# Reading a nanobody interface, one variant at a time

The starting design is a nanobody modelled against the molybdopterin synthase sulfur carrier subunit from Bacteroidota. Every structure and binding effect here is computed, not measured.

Target: MPTLIIPTPLRKFTDSQGTFSAPADTVKSLLASLAEAHPGLKPHLFEDSGALRSFIRVYVGDEDIHALQGEDTPLDGRDDVSIIPAIAGGVGRSIL

Starting design: EVQLVESGGGLVQAGGSLRLSCVASGITFGSTITAWYRQPPGNERDWVATIGDGDTSYADSVKGRFTVSRDNAKNTLYLQMNSLEPEDTATYYCWDMINDIWGQGTLVTVSS

Here is the predicted structure of the unmutated complex.
């Protein structure tokens, strides 16, 4: 099963668990399984449309899914998926 | 030290309006993702609204009535609450997602 790595600030919504694993063929299905298991994350990950929020970046290994197939990026049981809220953290101000 | 301080709560009649403020010190709101939560008496905290880098979102129960905004010059987060209902009675908190910091809360009571 692929493994999703939970960023520290969001672990309050996952019973303090740093990882989540579920059967999933794509990034989209893994994220949907996470939001179903931990509903408190849903408003912080997804817009009402179901799309990822603009401040959420998702990686498969060290590759941003924008460089892959987006949410349709296929997963296998050895893949690590990371959620990263806001690229900048404290740096976004200097980019703008 | 990092602090978030909410203000603007009070007693208001149903159909009324309030504007809540959350002033930050020790962080700059323009570089973080912030949210409003509320805790009705005897209940858990519920998400209300989120604002990030150009992205806003709202709970279904408040859409069309509440507006989140941010004034970076004043380092202040706002929640404009219109058409208030008794079910909006709660302590309202601001939350900074990146630094995982909460304010102390401001009480809003909506009477019928």
């Amino acid at each position: 099963m692929p493994t999703l790595i939970i960023p520290t600030p969001l672990r309050k919504f996952t019973d303090s668990q740093g990882t989540f694993s579920a059967p999933a063929d794509t990034v989209k299905s893994l994220l949907a399984s996470l939001a179903e298991a931990h509903p408190g994350l849903k408003p912080h990950l997804f817009e009402d449309s179901g799309a990822l929020r603009s401040f959420i970046r998702v990686y498969v290994g060290d590759e941003d899914i924008h460089a892959l197939q987006g949410e349709d990026t296929p997963l296998d049981g050895r893949d690590d998926v990371s959620i990263i809220p806001a690229i900048a953290g404290g740096v976004g101000r200097s980019i703008l | 030290e990092v602090q978030l301080v909410e203000s603007g709560g009070g007693l208001v009649q149903a159909g009324g309006s309030l504007r809540l403020s959350c002033v930050a010190s020790g962080i700059t709101f323009g570089s973080t993702i912030t949210a409003w939560y509320r805790q009705p008496p005897g209940n858990e905290r519920d998400w209300v609204a989120t604002i990030g880098d150009g992205d806003t979102s709202y709970a279904d129960s408040v859409k069309g009535r509440f507006t989140v905004s941010r004034d970076n010059a004043k380092n202040t987060l706002y929640l404009q609450m219109n058409s208030l209902e008794p079910e909006d009675t709660a302590t309202y908190y601001c939350w900074d997602m990146i630094n995982d910091i909460w304010g102390q809360g401001t009480l809003v009571t909506v009477s019928s």

Numbering runs sequentially along each chain and follows no antibody scheme. The binder's CDR1 and CDR2 loops meet target Phe55, CDR3 lies against target Leu10, Phe13 and Pro85, and the framework touches target Pro43 and His44. Each variant is compared with the working design, the best so far. All replacements are in the binder.

## 1. Positions 55 and 100

Problem: Any binding benefit from changing aspartate 55 to threonine and aspartate 100 to glutamine?

Solution: None; the pair is a predicted liability. Binder Asp55 forms a salt bridge with target Arg53, and binder Asp100 with target Lys12. The variant removes both charges and has no reliable pose, so neither replacement can be singled out.

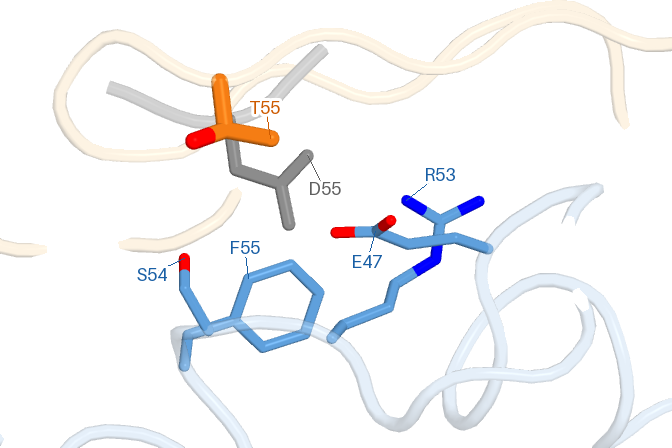
Aspartate 55 to threonine, overlaid on the earlier pose near target Arg53 and Ser54, with the old side chain gray, the new one orange and target residues blue. Here and below, any dashes link polar atoms that lie close in one sampled model; the discussion ignores those that don't recur across predictions.

## 2. Position 95

Problem: Tryptophan 95 to valine: keep or toss, binding-wise?

Solution: Toss; predicted binding worsens. Binder Trp95 rests against target Phe13 and His44. Valine is probably too small to fill that space, and the model finds no convincing placement.

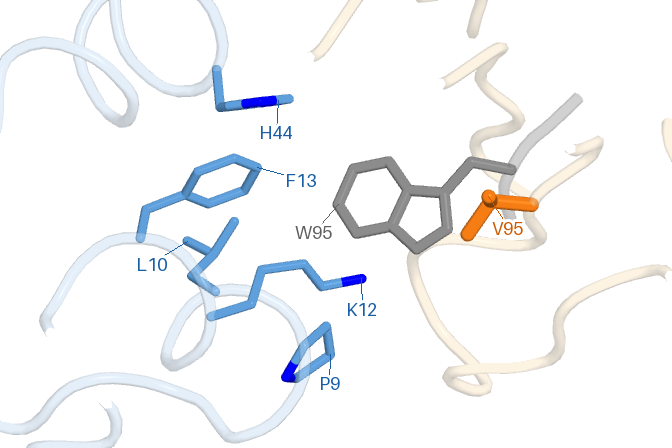
Tryptophan 95 to valine, with target Phe13 and His44.

## 3. Positions 33 and 55

Problem: Would isoleucine 33 to tyrosine, with aspartate 55 to leucine, be a step backward?

Solution: Yes, modelled binding worsens. Binder Ile33 sits against target Phe55, Pro85 and Ala86. Tyrosine may crowd that spot, while leucine cannot pair with target Arg53. With the pose uncertain, either could be responsible.

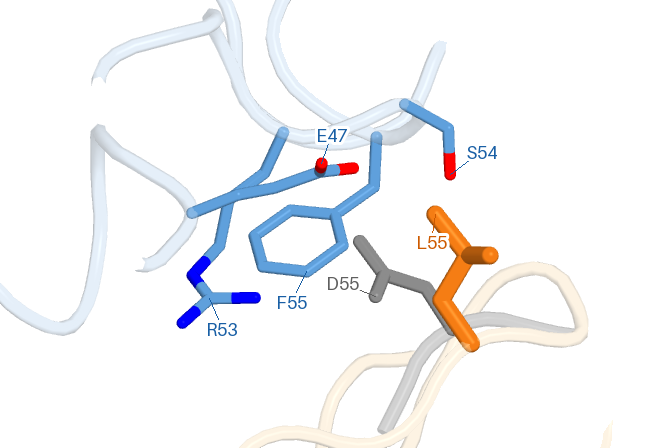
Aspartate 55 to leucine, overlaid on the earlier pose near target Arg53 and Ser54.

## 4. Position 50

Problem: Suppose someone changes threonine 50 to tyrosine. Is that an upgrade for binding?

Solution: No, a predicted downgrade. Binder Thr50 nestles against target Phe55, where a large ring may not fit. No dependable pose emerges.

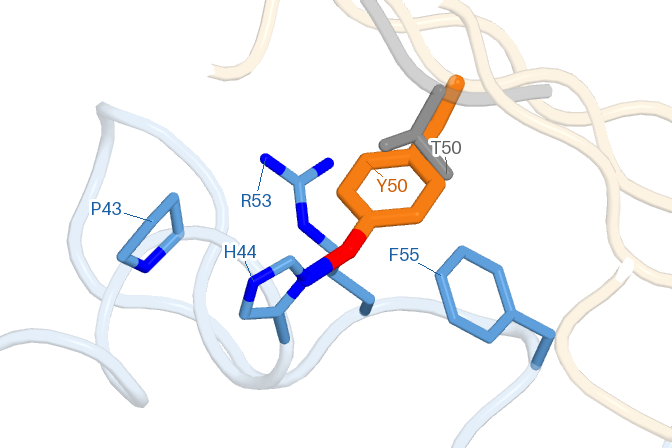
Threonine 50 to tyrosine, with target Arg53 and Phe55.

## 5. Positions 28 and 98

Problem: In the model, do threonine 28 to tyrosine and isoleucine 98 to valine tighten or loosen the complex?

Solution: Neither; it is about unchanged, and the working design stays. Binder position 28 makes no lasting contact either way. Where binder Ile98 presses on target Pro85, the shorter valine only grazes it and Pro9, apparently at little cost.

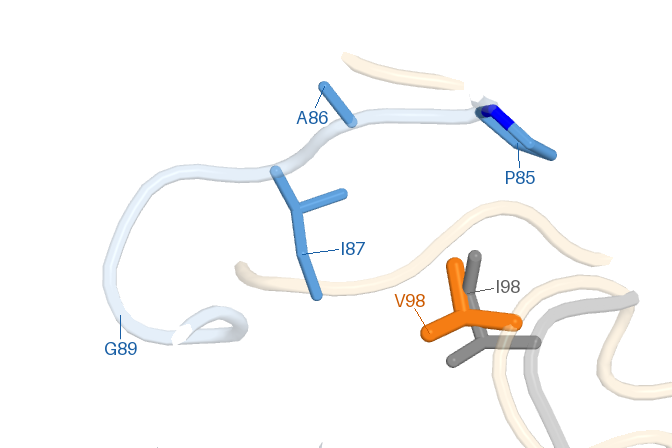
Isoleucine 98 to valine, with target Pro85 and Ile87.

## 6. Position 100

Problem: Does aspartate 100 to tyrosine weaken the interaction?

Solution: Yes, the predicted interaction weakens. Tyrosine cannot reproduce the salt bridge to target Lys12, and the pose becomes unreliable. Together with variant 1, this suggests the negative charge matters.

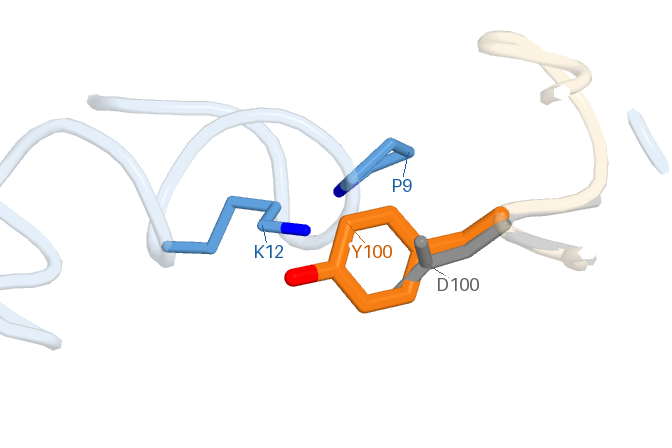
Aspartate 100 to tyrosine, with target Pro9 and Lys12.

## 7. Position 33

Problem: Any binding benefit from isoleucine 33 to glutamate?

Solution: Yes, a large predicted benefit, and this becomes the working design. Isoleucine's contacts with target Phe55, Pro85 and Ala86 give way to a hydrogen bond and packing with target His44, plus a salt bridge to target Arg53. The pose shifts: binder Thr50 moves onto target Arg53, and binder Asp53 engages target Ser54 and Phe55. Glutamate seems to reach polar partners that a hydrocarbon cannot satisfy.

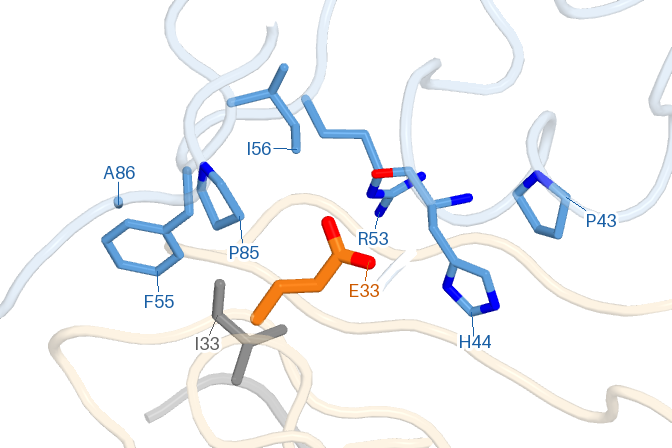
Isoleucine 33 to glutamate, with target His44, Arg53 and Phe55.

## 8. Positions 31 and 53

Problem: Serine 31 to threonine and aspartate 53 to leucine: keep or toss?

Solution: Keep; predicted binding improves, and both enter the working design. Binder Thr31 retains serine's contact with target Ala88 and adds a hydrogen bond between their backbones. Binder Leu53 preserves the backbone hydrogen bond to target Ser54 and offers a greasier partner to target Phe55. Either or both may explain the gain.

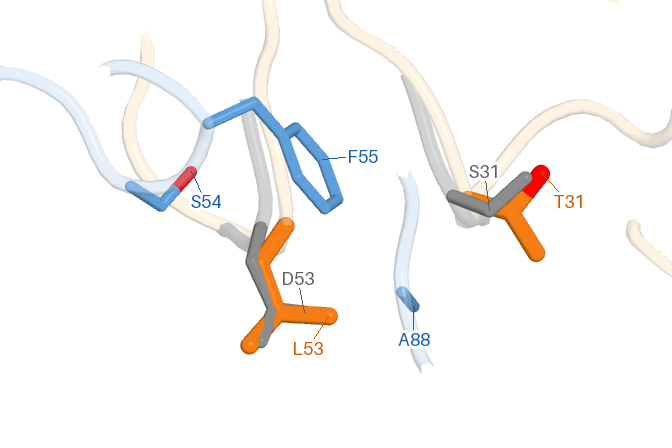
Serine 31 to threonine and aspartate 53 to leucine, with target Ser54, Phe55 and Ala88.

## 9. Positions 33 and 50

Problem: Would glutamate 33 to aspartate, with threonine 50 to tryptophan, be a step backward?

Solution: Yes, modelled binding worsens sharply. Binder Glu33 hydrogen-bonds to target His44, and binder Thr50 to the backbone of target Pro43. Shortening one and enlarging the other may disrupt both links, though no trustworthy pose is available to check.

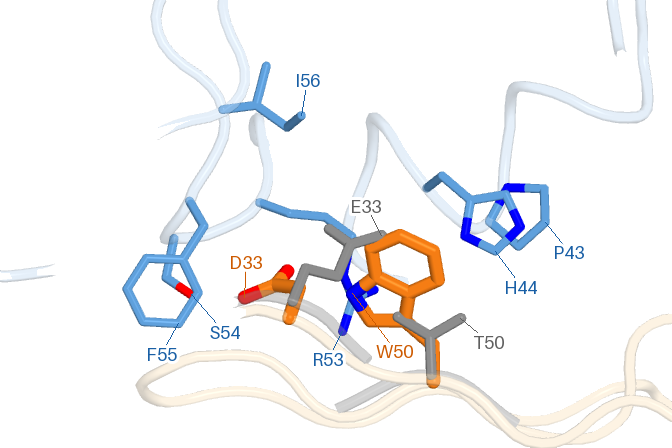
Glutamate 33 to aspartate and threonine 50 to tryptophan, overlaid on the earlier pose near target Pro43, His44 and Arg53.

## 10. Positions 53 and 55

Problem: Suppose leucine 53 goes to phenylalanine and aspartate 55 to serine. Is that an upgrade?

Solution: No, a large predicted downgrade. Binder Phe53 still meets target Phe55 but loses the backbone bond to target Ser54. Binder Ser55 keeps only hydrogen bonding to target Arg53, giving up aspartate's salt bridge and bonds to Ser54. This thinner polar network probably outweighs any relief from repulsion by target Glu47.

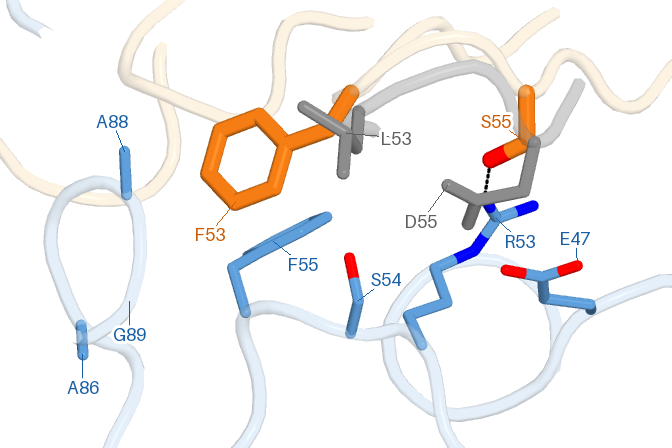
Leucine 53 to phenylalanine and aspartate 55 to serine, with target Arg53, Ser54 and Phe55.

## 11. Positions 32 and 53

Problem: In the model, do threonine 32 to asparagine and leucine 53 to phenylalanine tighten or loosen the complex?

Solution: They loosen it greatly. Binder Thr32 leans on target Ile87, which the more polar asparagine merely brushes. Binder Phe53 hardly reaches target Ser54 and Phe55, and hydrogen bonds to target Ala88 and Pro43 disappear. Phenylalanine is suspect in both its variants but is never tested alone.

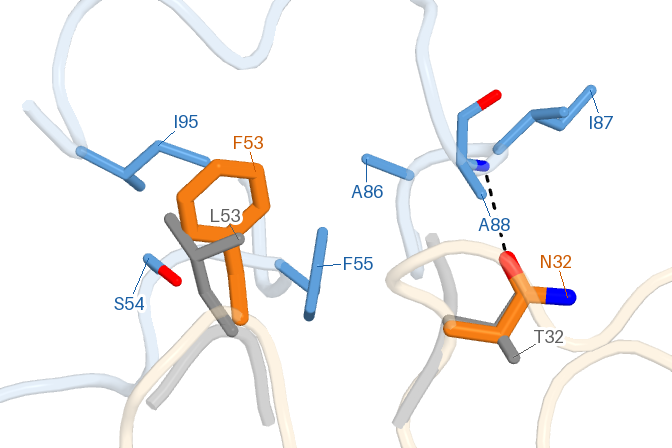
Threonine 32 to asparagine and leucine 53 to phenylalanine, with target Ser54, Phe55 and Ile87.

## 12. Positions 30 and 32

Problem: Do glycine 30 to phenylalanine and threonine 32 to leucine weaken the interaction?

Solution: Yes, the predicted interaction is much weaker. Binder Gly30 skims target Phe55, while binder Thr32 meets target Ile87. The added bulk may distort CDR1, but the model settles on no clear pose.

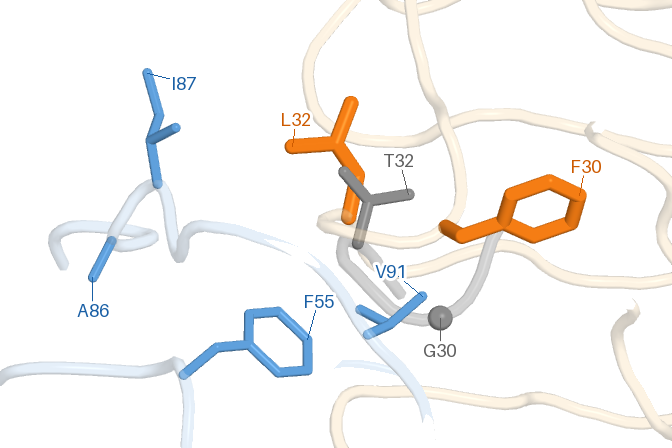
Glycine 30 to phenylalanine and threonine 32 to leucine, with target Phe55 and Ile87.

## 13. Position 50

Problem: Any binding benefit from threonine 50 to serine?

Solution: None; it is a large predicted liability. Serine loses the bond to target Pro43 and scarcely touches target Arg53. Binder Thr31 and Leu53 also lose their backbone bonds. Since larger residues fare poorly too, threonine's shape seems to fit closely, its methyl group perhaps orienting the hydroxyl.

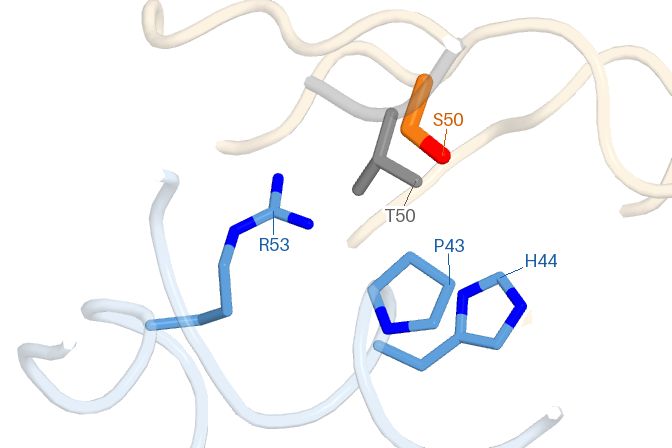
Threonine 50 to serine, with target Pro43, His44 and Arg53.

## 14. Positions 56 and 97

Problem: Threonine 56 to isoleucine and methionine 97 to leucine: keep or toss?

Solution: Keep; predicted binding improves, and both join the working design. Binder position 56 stays on the fringe of target Asp48 and Arg53. Binder Leu97 holds methionine's hydrophobic contacts with target Leu10 and Pro85 but drops target Ile56, and binder Glu33 loses its salt bridge. The contacts do not explain the gain.

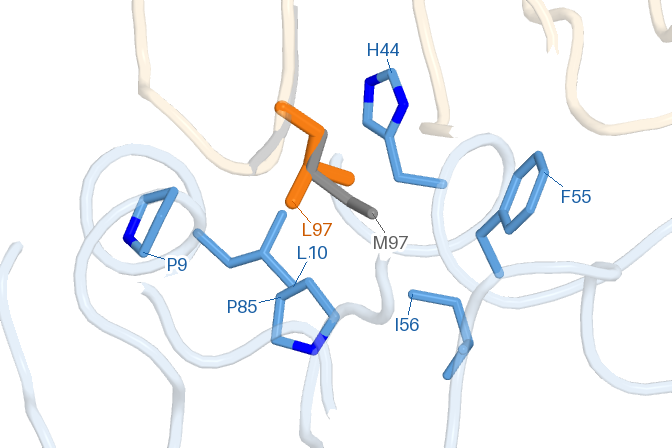
Methionine 97 to leucine, with target Leu10, Ile56 and Pro85.

## 15. Positions 32 and 98

Problem: Would threonine 32 to valine, with isoleucine 98 to valine, be a step backward?

Solution: No, the prediction is more like standing still, so neither is adopted. Binder Val32 maintains contact with target Ile87, and binder Val98 with target Pro85 and Ile87. Both retain the branched shape of the residues they replace.

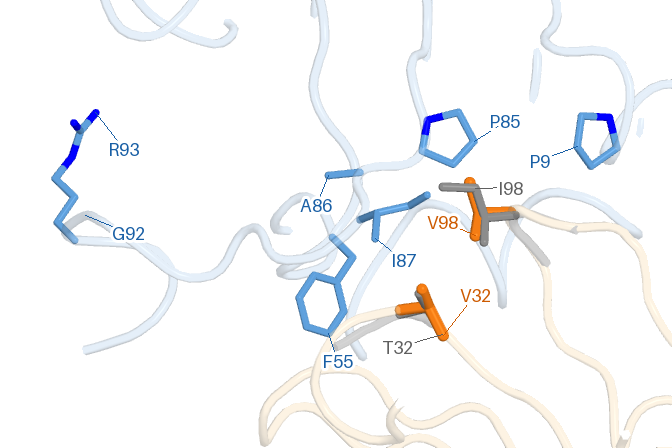
Threonine 32 to valine and isoleucine 98 to valine, with target Pro85 and Ile87.

## 16. Position 32

Problem: Suppose only threonine 32 goes to valine. Is that an upgrade?

Solution: No, a wash in the model, and threonine stays. Valine is similar in size and meets target Ile87 just as threonine does, suggesting that shape matters more here than the hydroxyl.

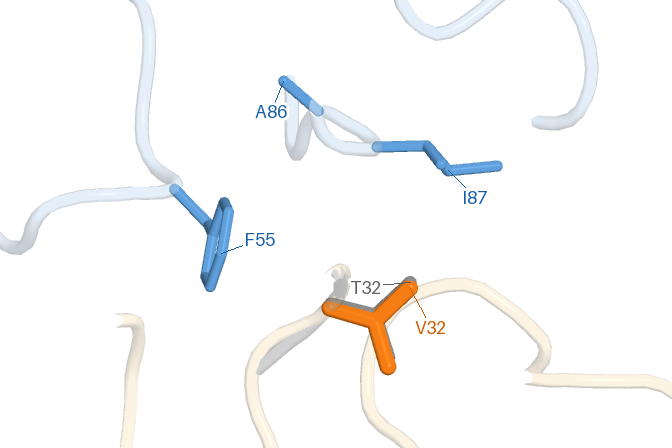
Threonine 32 to valine, with target Ile87.

## 17. Position 33

Problem: In the model, does glutamate 33 to aspartate tighten or loosen the complex?

Solution: It loosens the complex. Aspartate still touches target Phe55 and gains a salt bridge to target Arg53, but loses target His44. Binder Leu53 also loses its bond to target Ser54. Reaching the histidine appears to matter more than charge alone.

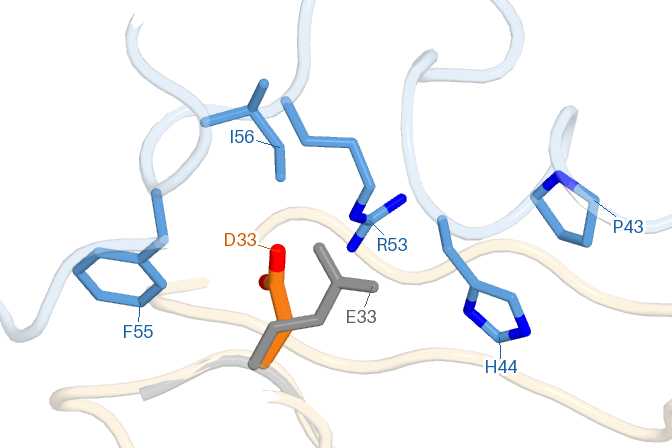
Glutamate 33 to aspartate, with target His44, Arg53 and Phe55.

## 18. Position 30

Problem: Does glycine 30 to serine weaken the interaction?

Solution: Yes, predicted binding weakens. Both residues only skim target Phe55, but with serine, binder Thr32 leaves target Ile87 and binder Glu33 loses its bond to target His44. Glycine may permit a loop shape that side chains disfavor.

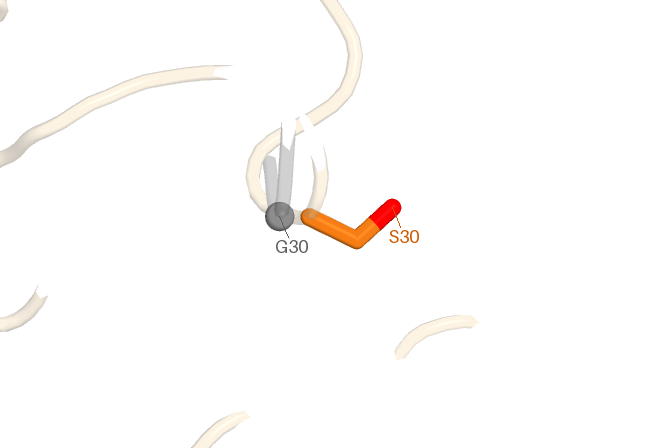
Glycine 30 to serine, with no target residue near enough to draw.

## What this target wants

Variant 14 is the best overall, carrying Thr31, Glu33, Leu53, Ile56 and Leu97. It is predicted to bind far better than the starting design, with a confidently modelled interface.

Final design: EVQLVESGGGLVQAGGSLRLSCVASGITFGTTETAWYRQPPGNERDWVATIGLGDISYADSVKGRFTVSRDNAKNTLYLQMNSLEPEDTATYYCWDLINDIWGQGTLVTVSS

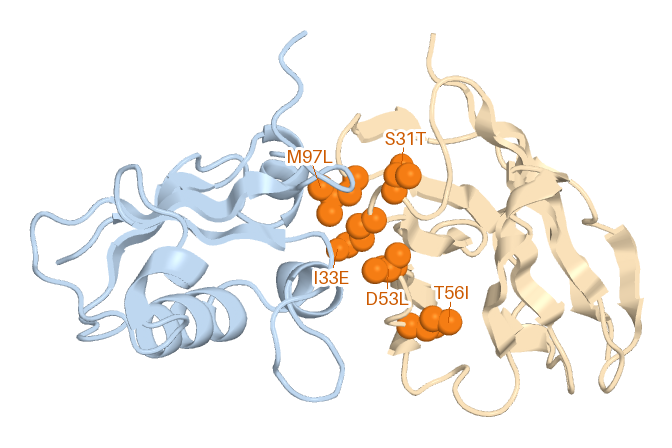
The whole final complex, with the target pale blue, the binder pale orange and changed side chains as orange spheres.

The predictions favor polar side chains of suitable reach: binder Glu33 for target His44, and binder Thr50 for the backbone of target Pro43. They favor acids at binder positions 55 and 100, facing target Arg53 and Lys12, though position 55 is only tested alongside other replacements.

Hydrophobic contact completes the interface: a large aromatic at binder position 95 for target Phe13 and His44, leucines at binder positions 53 and 97 for target Phe55 and Leu10, and compact branched residues at binder positions 32 and 98 for target Ile87 and Pro85. Binder Thr31 adds a backbone link to target Ala88.

The predictions argue against shortening binder Glu33 or Trp95, resizing Thr50, neutralizing either salt-bridging aspartate or giving Gly30 a side chain. Less certainly, they also disfavor phenylalanine at binder position 53.